The target was bacterial holo-[acyl-carrier-protein] synthase.

Target sequence: MIIGIGVDIVNVSRLKASVERFGDRFLKRVFTARELQDCLGNANQFEKLAARFAAKEAVVKAIGIGLRNGITWQDVEVRNDGMGKPEIHSYGKCKQMLHVLSVSRMHVSLSHDTDTAIAMIVLEKKTY

Starting nanobody, numbered sequentially rather than by an antibody scheme: EVQLVESGGGLVQAGGSLRLSCVASGITLKKFSNAWYRQPPGNERDWVATILFSITTYADSVKGRFTVSRDNAKNTLYLQMNSLEPEDTATYYCWDGREKIWGQGTLVTVSS

The predicted pose of the binder on its target:
Amino acid sequence: MIIGIGVDIVNVSRLKASVERFGDRFLKRVFTARELQDCLGNANQFEKLAARFAAKEAVVKAIGIGLRNGITWQDVEVRNDGMGKPEIHSYGKCKQMLHVLSVSRMHVSLSHDTDTAIAMIVLEKKTY
Amino acid sequence: EVQLVESGGGLVQAGGSLRLSCVASGITLKKFSNAWYRQPPGNERDWVATILFSITTYADSVKGRFTVSRDNAKNTLYLQMNSLEPEDTATYYCWDGREKIWGQGTLVTVSS
Repeated sequence: MIIGIGVDIVNVSRLKASVERFGDRFLKRVFTARELQDCLGNANQFEKLAARFAAKEAVVKAIGIGLRNGITWQDVEVRNDGMGKPEIHSYGKCKQMLHVLSVSRMHVSLSHDTDTAIAMIVLEKKTY
Repeated sequence: EVQLVESGGGLVQAGGSLRLSCVASGITLKKFSNAWYRQPPGNERDWVATILFSITTYADSVKGRFTVSRDNAKNTLYLQMNSLEPEDTATYYCWDGREKIWGQGTLVTVSS
């Protein structure tokens, strides 16, 4: 049973500008070390980072309880890059909220084109 | 004109070390992403290492042996390569993420 859907769109140039302006502080606050390792090994690194940023926002939207409500950027980790299927690993407050909602599966799809990245999240609850 | 020029390649024995340099002109490296790639003979270009501000990342095959660094005063990107193996034989390319340009490459040959 689907219990939540979230989508987010991120402008790649705007993300790139934030990285240029704020540097390490922005990168380390928003992305996990694994996400940086996965994205920075590709010439499309900023498109990939933007998709991960969109995924983090989309998870919060799929949970549906207002702004982040204590969920940090680091609570949502996108694993895998363009070589495999993306998946979300949750931590902290995000993991707690997913447990409260009885989420059994989280699906993610990422895409980017030109200057736009998009992420879509579907939350499922297993029904018997 | 924006250019990246690699140097420091050559022939080295297995277990040896080399330091590659990439000098940039027409752009400033310090505020953006720079990387090293390599193209083994007859193969595709593979990622080696990236530096973005102070964050460095490495391909698994070189982690612990290679170090990427940047000297902002000299506008130069470096790759320190230690414990070289024959599999490291390739043409090494410098890359700039702001302009999305490549250098001309420098050949590294590791003999057994």

All structures and binding effects described here were predicted by computation, and none was measured.

The first variant changed the binder's phenylalanine 32 to valine, phenylalanine 53 to leucine and threonine 57 to valine. The predicted effect on binding was favorable, and this variant became the template for further mutations. In CDR1, Phe32 had rested against the target's Lys16, Glu20 and Phe46, whereas Val32 found no lasting partner. In CDR2, Leu53 kept target Gly23 but traded Val19 and Glu20 for Asp24, and Val57 lay against target Gln37 and Leu40 as threonine had. No single mutation could be credited.

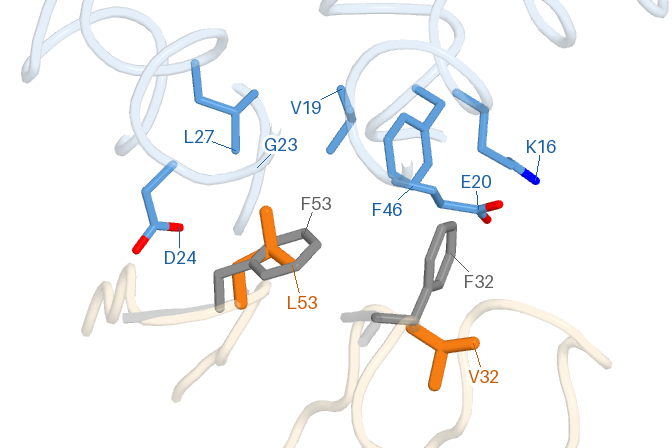
Phenylalanine 53 to leucine and phenylalanine 32 to valine, with old side chains gray, new ones orange, and target residues including Lys16, Glu20, Gly23 and Phe46 blue. The close-ups each come from a single predicted structure, whose polar contacts are dashed; a bond that most other predictions lack is treated as absent in the text.

Mutating leucine 52 to valine in CDR2 was worth a look, because it impaired predicted binding. Leu52 had reached a hydrophobic patch formed by the target's Val19, Leu27, Leu40 and Phe46, of which valine touched only Leu40. The shorter side chain probably left the patch underfilled, and a new contact between binder Ile55 and target Asp24 did not compensate.

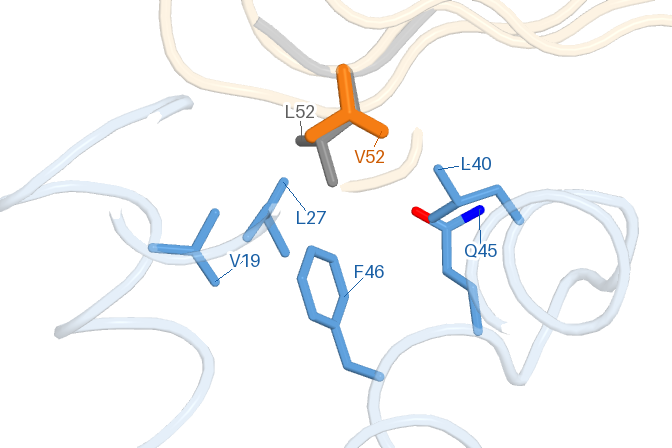
Leucine 52 to valine, beside target Val19, Leu27, Leu40 and Phe46.

Changing lysine 31 to serine in CDR1 was likely a wash for modelled binding, and the template kept lysine. Both side chains only grazed target Glu20, so there was apparently little to gain or lose.

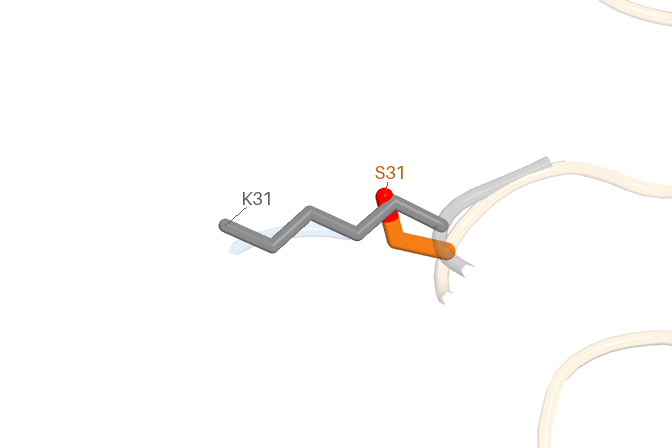
Lysine 31 to serine, with no target residue near enough to draw.

With threonine 50 to tyrosine, leucine 53 to threonine and tryptophan 95 to methionine, the binder was predicted to hold the target far less tightly. In the template, Thr50 of CDR2 had leaned on target Leu40 and hydrogen-bonded to its backbone, Leu53 had met target Gly23 and Asp24, and Trp95 of CDR3 had covered target Ala43 and Gln45. The variant could not be placed reliably. Tyrosine may have been too bulky, but its share of the loss was not isolated.

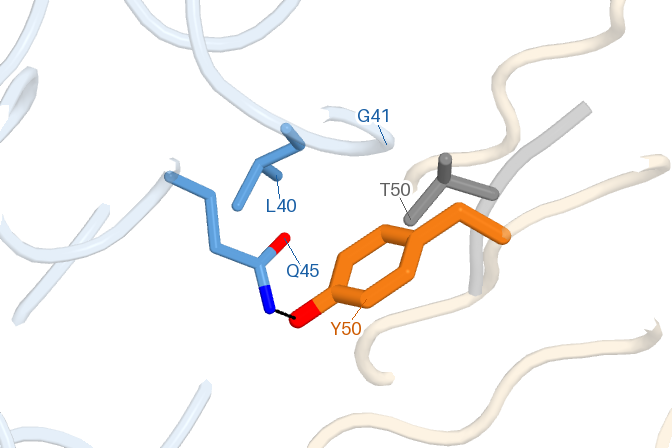
Threonine 50 to tyrosine, near target Leu40, Gly41 and Gln45.

The computed effect of leucine 52 to glutamine on binding was strongly detrimental. Gln52 retained the target's Leu27 and Leu40 but lost Val19 and Phe46, while binder Ile55 again picked up target Asp24. A polar amide is costly to bury among nonpolar groups. Together with the valine result, this suggested that the patch needed both reach and hydrophobicity.

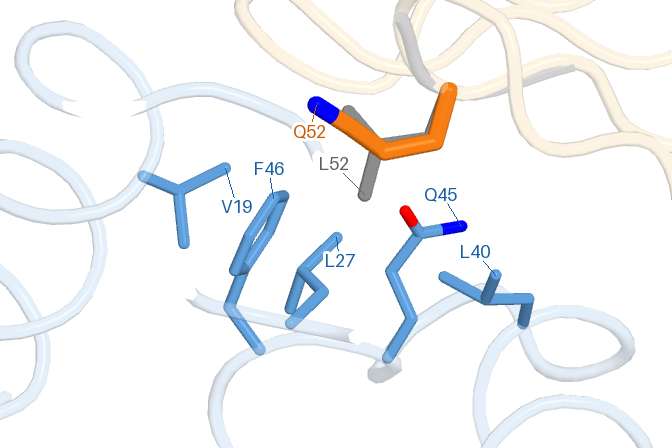
Leucine 52 to glutamine, among target Val19, Leu27, Leu40 and Phe46.

Threonine 50 to proline deserved attention, because it severely impaired predicted binding. No dependable bound arrangement emerged. Proline lacks the hydroxyl that threonine could offer the backbone of target Leu40, and its ring may also have distorted the binder's own strand.

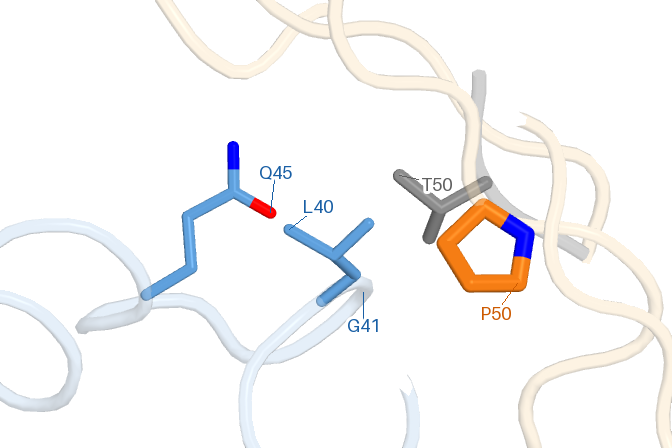
Threonine 50 to proline, with target Leu40, Gly41 and Gln45.

Combining serine 33 to lysine, serine 54 to arginine and arginine 98 to serine was likely a large setback for computed binding. Binder Ser33 and Ser54 had hydrogen-bonded to target Gln45 and Asp24, respectively, and Arg98 in CDR3 had formed a salt bridge with target Glu20. The variant's position on the target was uncertain, so the damage could not be traced to any one of these polar pairings.

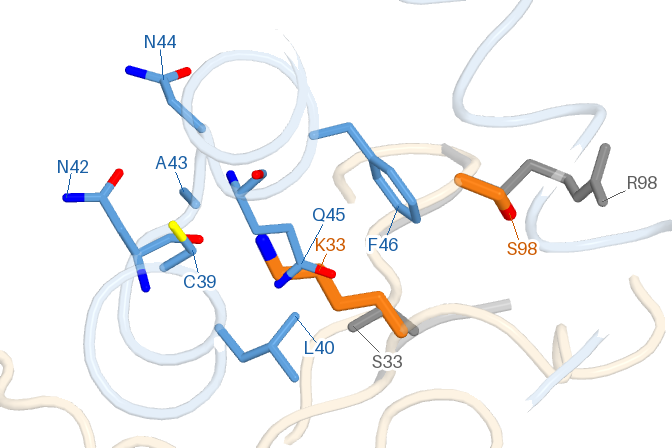
Serine 33 to lysine and arginine 98 to serine, overlaid on the template's pose near target Ala43, Asn44, Gln45 and Phe46.

With serine 33 to asparagine, leucine 53 to serine and isoleucine 55 to valine, the modelled binder appeared to bind much less tightly. The template had paired Ser33 with target Gln45, Leu53 with target Gly23 and Asp24, and Ile55 with target Leu27 and Lys28. Shrinking the CDR2 side chains plausibly removed useful nonpolar surface, though no trustworthy complex was available to show it.

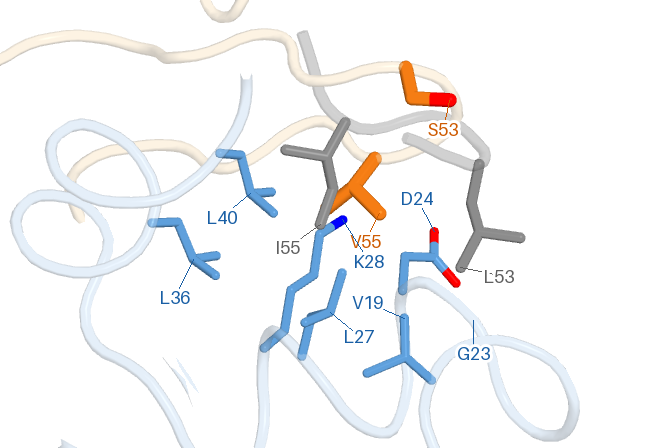
Isoleucine 55 to valine and leucine 53 to serine, beside target Gly23, Asp24, Leu27 and Lys28.

The predicted effect of serine 54 to arginine alone was neutral, and serine stayed in the template. Its backbone and side-chain hydrogen bonds to target Asp24 gave way to a salt bridge with the same residue, apparently an even trade. The earlier loss in the variant containing Arg54 therefore probably involved the mutation at 33, at 98, or both.

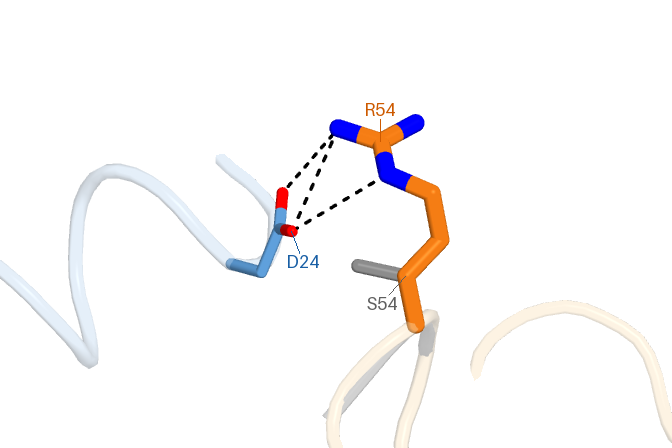
Serine 54 to arginine, next to target Asp24.

The set of threonine 50 to alanine, valine 57 to tyrosine and tryptophan 95 to threonine was worth noting, because it sharply weakened predicted binding. Alanine had no hydroxyl for the backbone of target Leu40, tyrosine added bulk where valine had met target Gln37 and Leu40, and threonine offered target Ala43 and Gln45 less surface than tryptophan. Any of these could have mattered, and the new contacts remained unresolved.

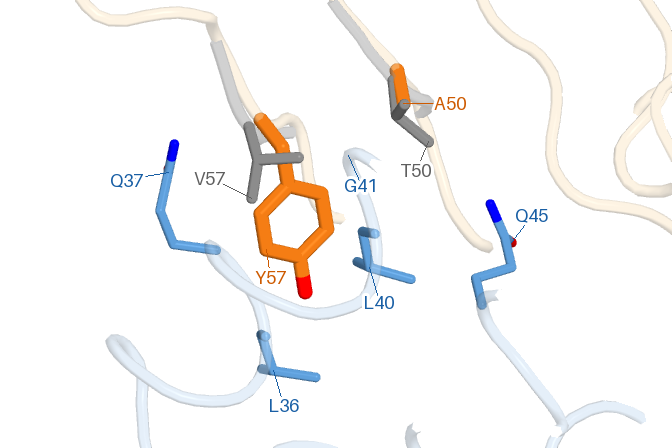
Valine 57 to tyrosine and threonine 50 to alanine, overlaid on the template's pose near target Gln37, Leu40 and Gly41.

Valine 57 to serine was likely a setback for modelled binding. Ser57 still touched target Leu40 and replaced valine's packing against target Gln37 with a hydrogen bond. However, the backbone of binder Tyr58 lost its own hydrogen bond to that glutamine, and binder Leu52 lost target Val19. Valine's branched shape may have helped seat the surrounding loop.

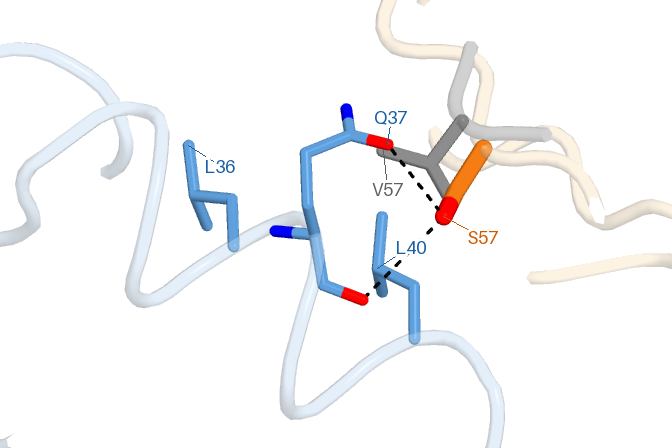
Valine 57 to serine, with target Leu36, Gln37 and Leu40.

With isoleucine 55 to lysine, the binder was expected to bind far less tightly. Ile55 had nestled against the target's Leu27 and Lys28, while the variant settled into no convincing orientation. A positive charge was probably ill suited to a spot between a hydrophobic leucine and another lysine.

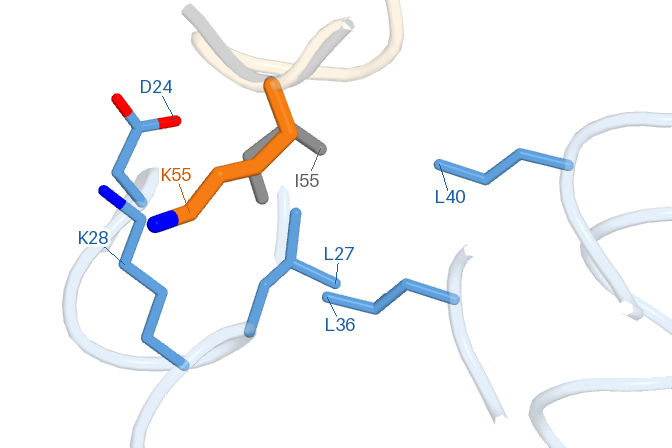
Isoleucine 55 to lysine, overlaid on the template's pose near target Asp24, Leu27, Lys28 and Leu36.

The joint effect of threonine 50 to histidine, serine 54 to tyrosine and valine 57 to proline on predicted binding was highly detrimental. Rings replaced compact residues that had engaged the target's Leu40, Asp24 and Gln37, and the complex could not be modelled with confidence. Crowding or a distorted CDR2 backbone was plausible, but the mutations could not be judged separately.

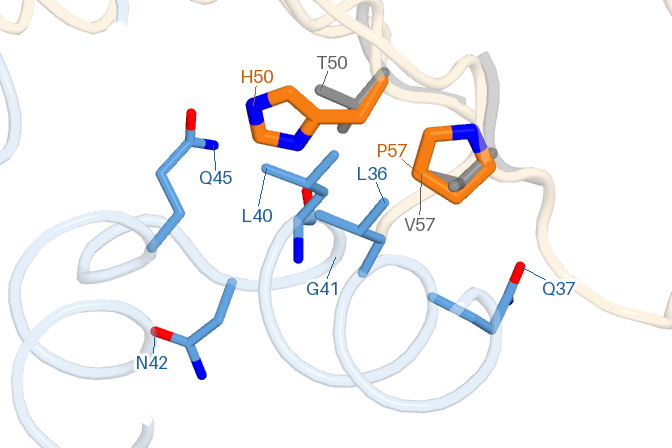
Valine 57 to proline and threonine 50 to histidine, overlaid on the template's pose near target Gln37, Leu40, Gly41 and Gln45.

Returning leucine 53 to phenylalanine merited a look, because it improved predicted binding, and this variant became the template. The ring kept target Gly23, gave up Asp24 and regained Val19 and Glu20, although binder Leu52 no longer touched target Leu40. A broad aromatic face probably covered the opening beside glycine better than leucine had. The first variant's gain thus seemed to have come despite Leu53.

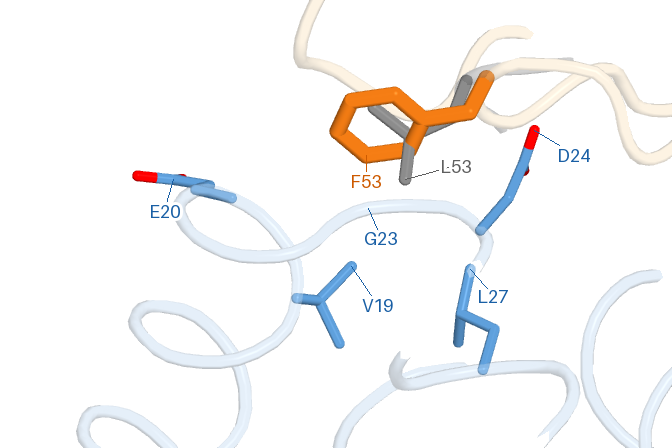
Leucine 53 to phenylalanine, beside target Val19, Glu20, Gly23 and Asp24.

Introducing serine 33 to leucine, leucine 52 to isoleucine and phenylalanine 53 to methionine was likely a major setback for computed binding. Leucine could not reproduce serine's side-chain hydrogen bond to target Gln45, and the other mutations reshaped the surface facing target Val19, Gly23, Leu27 and Phe46. With no credible placement for the variant, the cause stayed open.

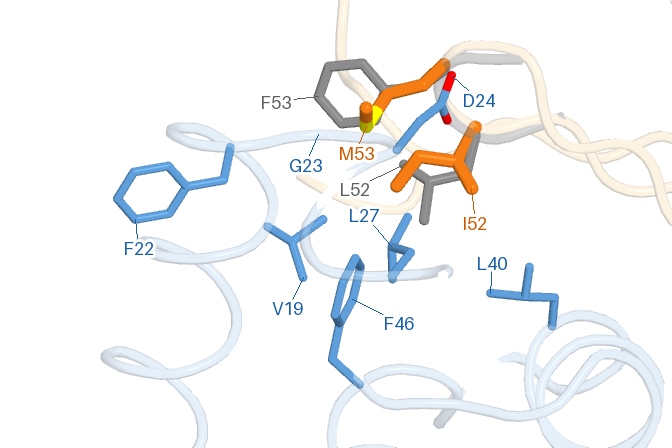
Leucine 52 to isoleucine and phenylalanine 53 to methionine, overlaid on the template's pose near target Val19, Gly23, Leu27 and Phe46.

With lysine 100 to glutamate in CDR3, the binder was predicted to bind about as tightly, and the template kept lysine. Lys100 had formed a salt bridge with target Glu47, whereas Glu100 made no persistent contact. The bridge seemed to contribute little, as is common for ion pairs exposed to water.

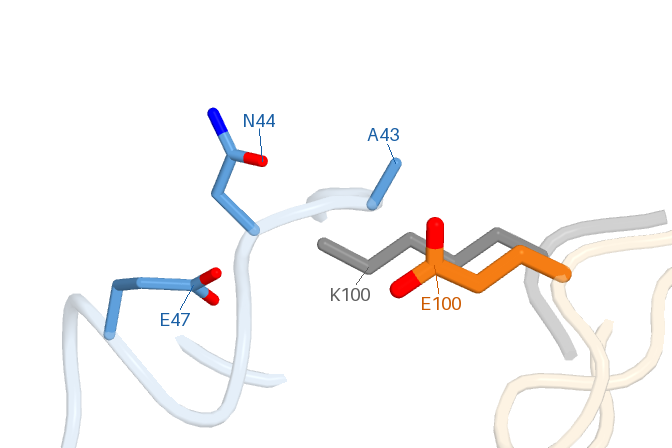
Lysine 100 to glutamate, near target Ala43, Asn44 and Glu47.

The best design overall was the template with Phe53 restored: EVQLVESGGGLVQAGGSLRLSCVASGITLKKVSNAWYRQPPGNERDWVATILFSITVYADSVKGRFTVSRDNAKNTLYLQMNSLEPEDTATYYCWDGREKIWGQGTLVTVSS

It differed from the start only by phenylalanine 32 to valine and threonine 57 to valine, and was predicted to bind far better, with a confidently modelled interface. Neither mutation was tested alone, and the contacts did not readily explain the gain.

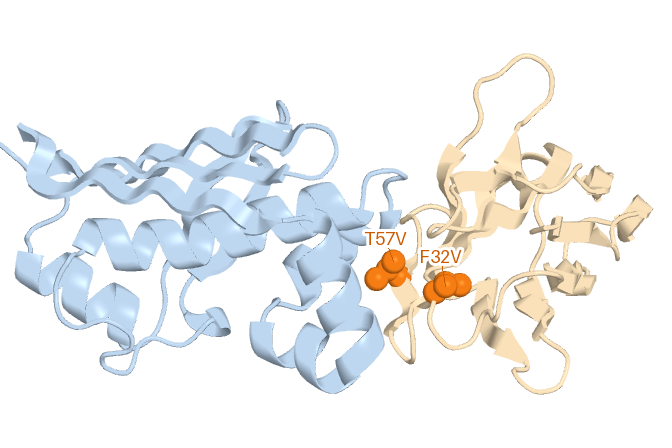
The final complex, with the target pale blue, the binder pale orange, and the mutated Val32 and Val57 side chains as orange spheres.

Overall, the predictions favored a binder whose CDR2 laid well-fitted nonpolar side chains against the target's helices. They preferred leucine at 52 for the patch around target Val19, Leu27 and Phe46, aromatic phenylalanine at 53 over target Gly23, and isoleucine at 55 beside target Leu27, Lys28 and Leu36. Compact valine suited position 57 against target Gln37 and Leu40, accompanied by valine at 32.

Around this core, the favored design kept hydrogen bonds from binder Thr50 to the backbone of target Leu40 and from the backbone of binder Tyr58 to target Gln37. Serine or arginine at 54 could serve target Asp24. Binder Ser33, Trp95 and Arg98 seemed prudent to retain, though they were changed only in combinations, while positions 31 and 100 tolerated the mutations tried. The predictions argued against a shorter or polar residue at 52, lysine at 55, serine at 57 and proline at 50.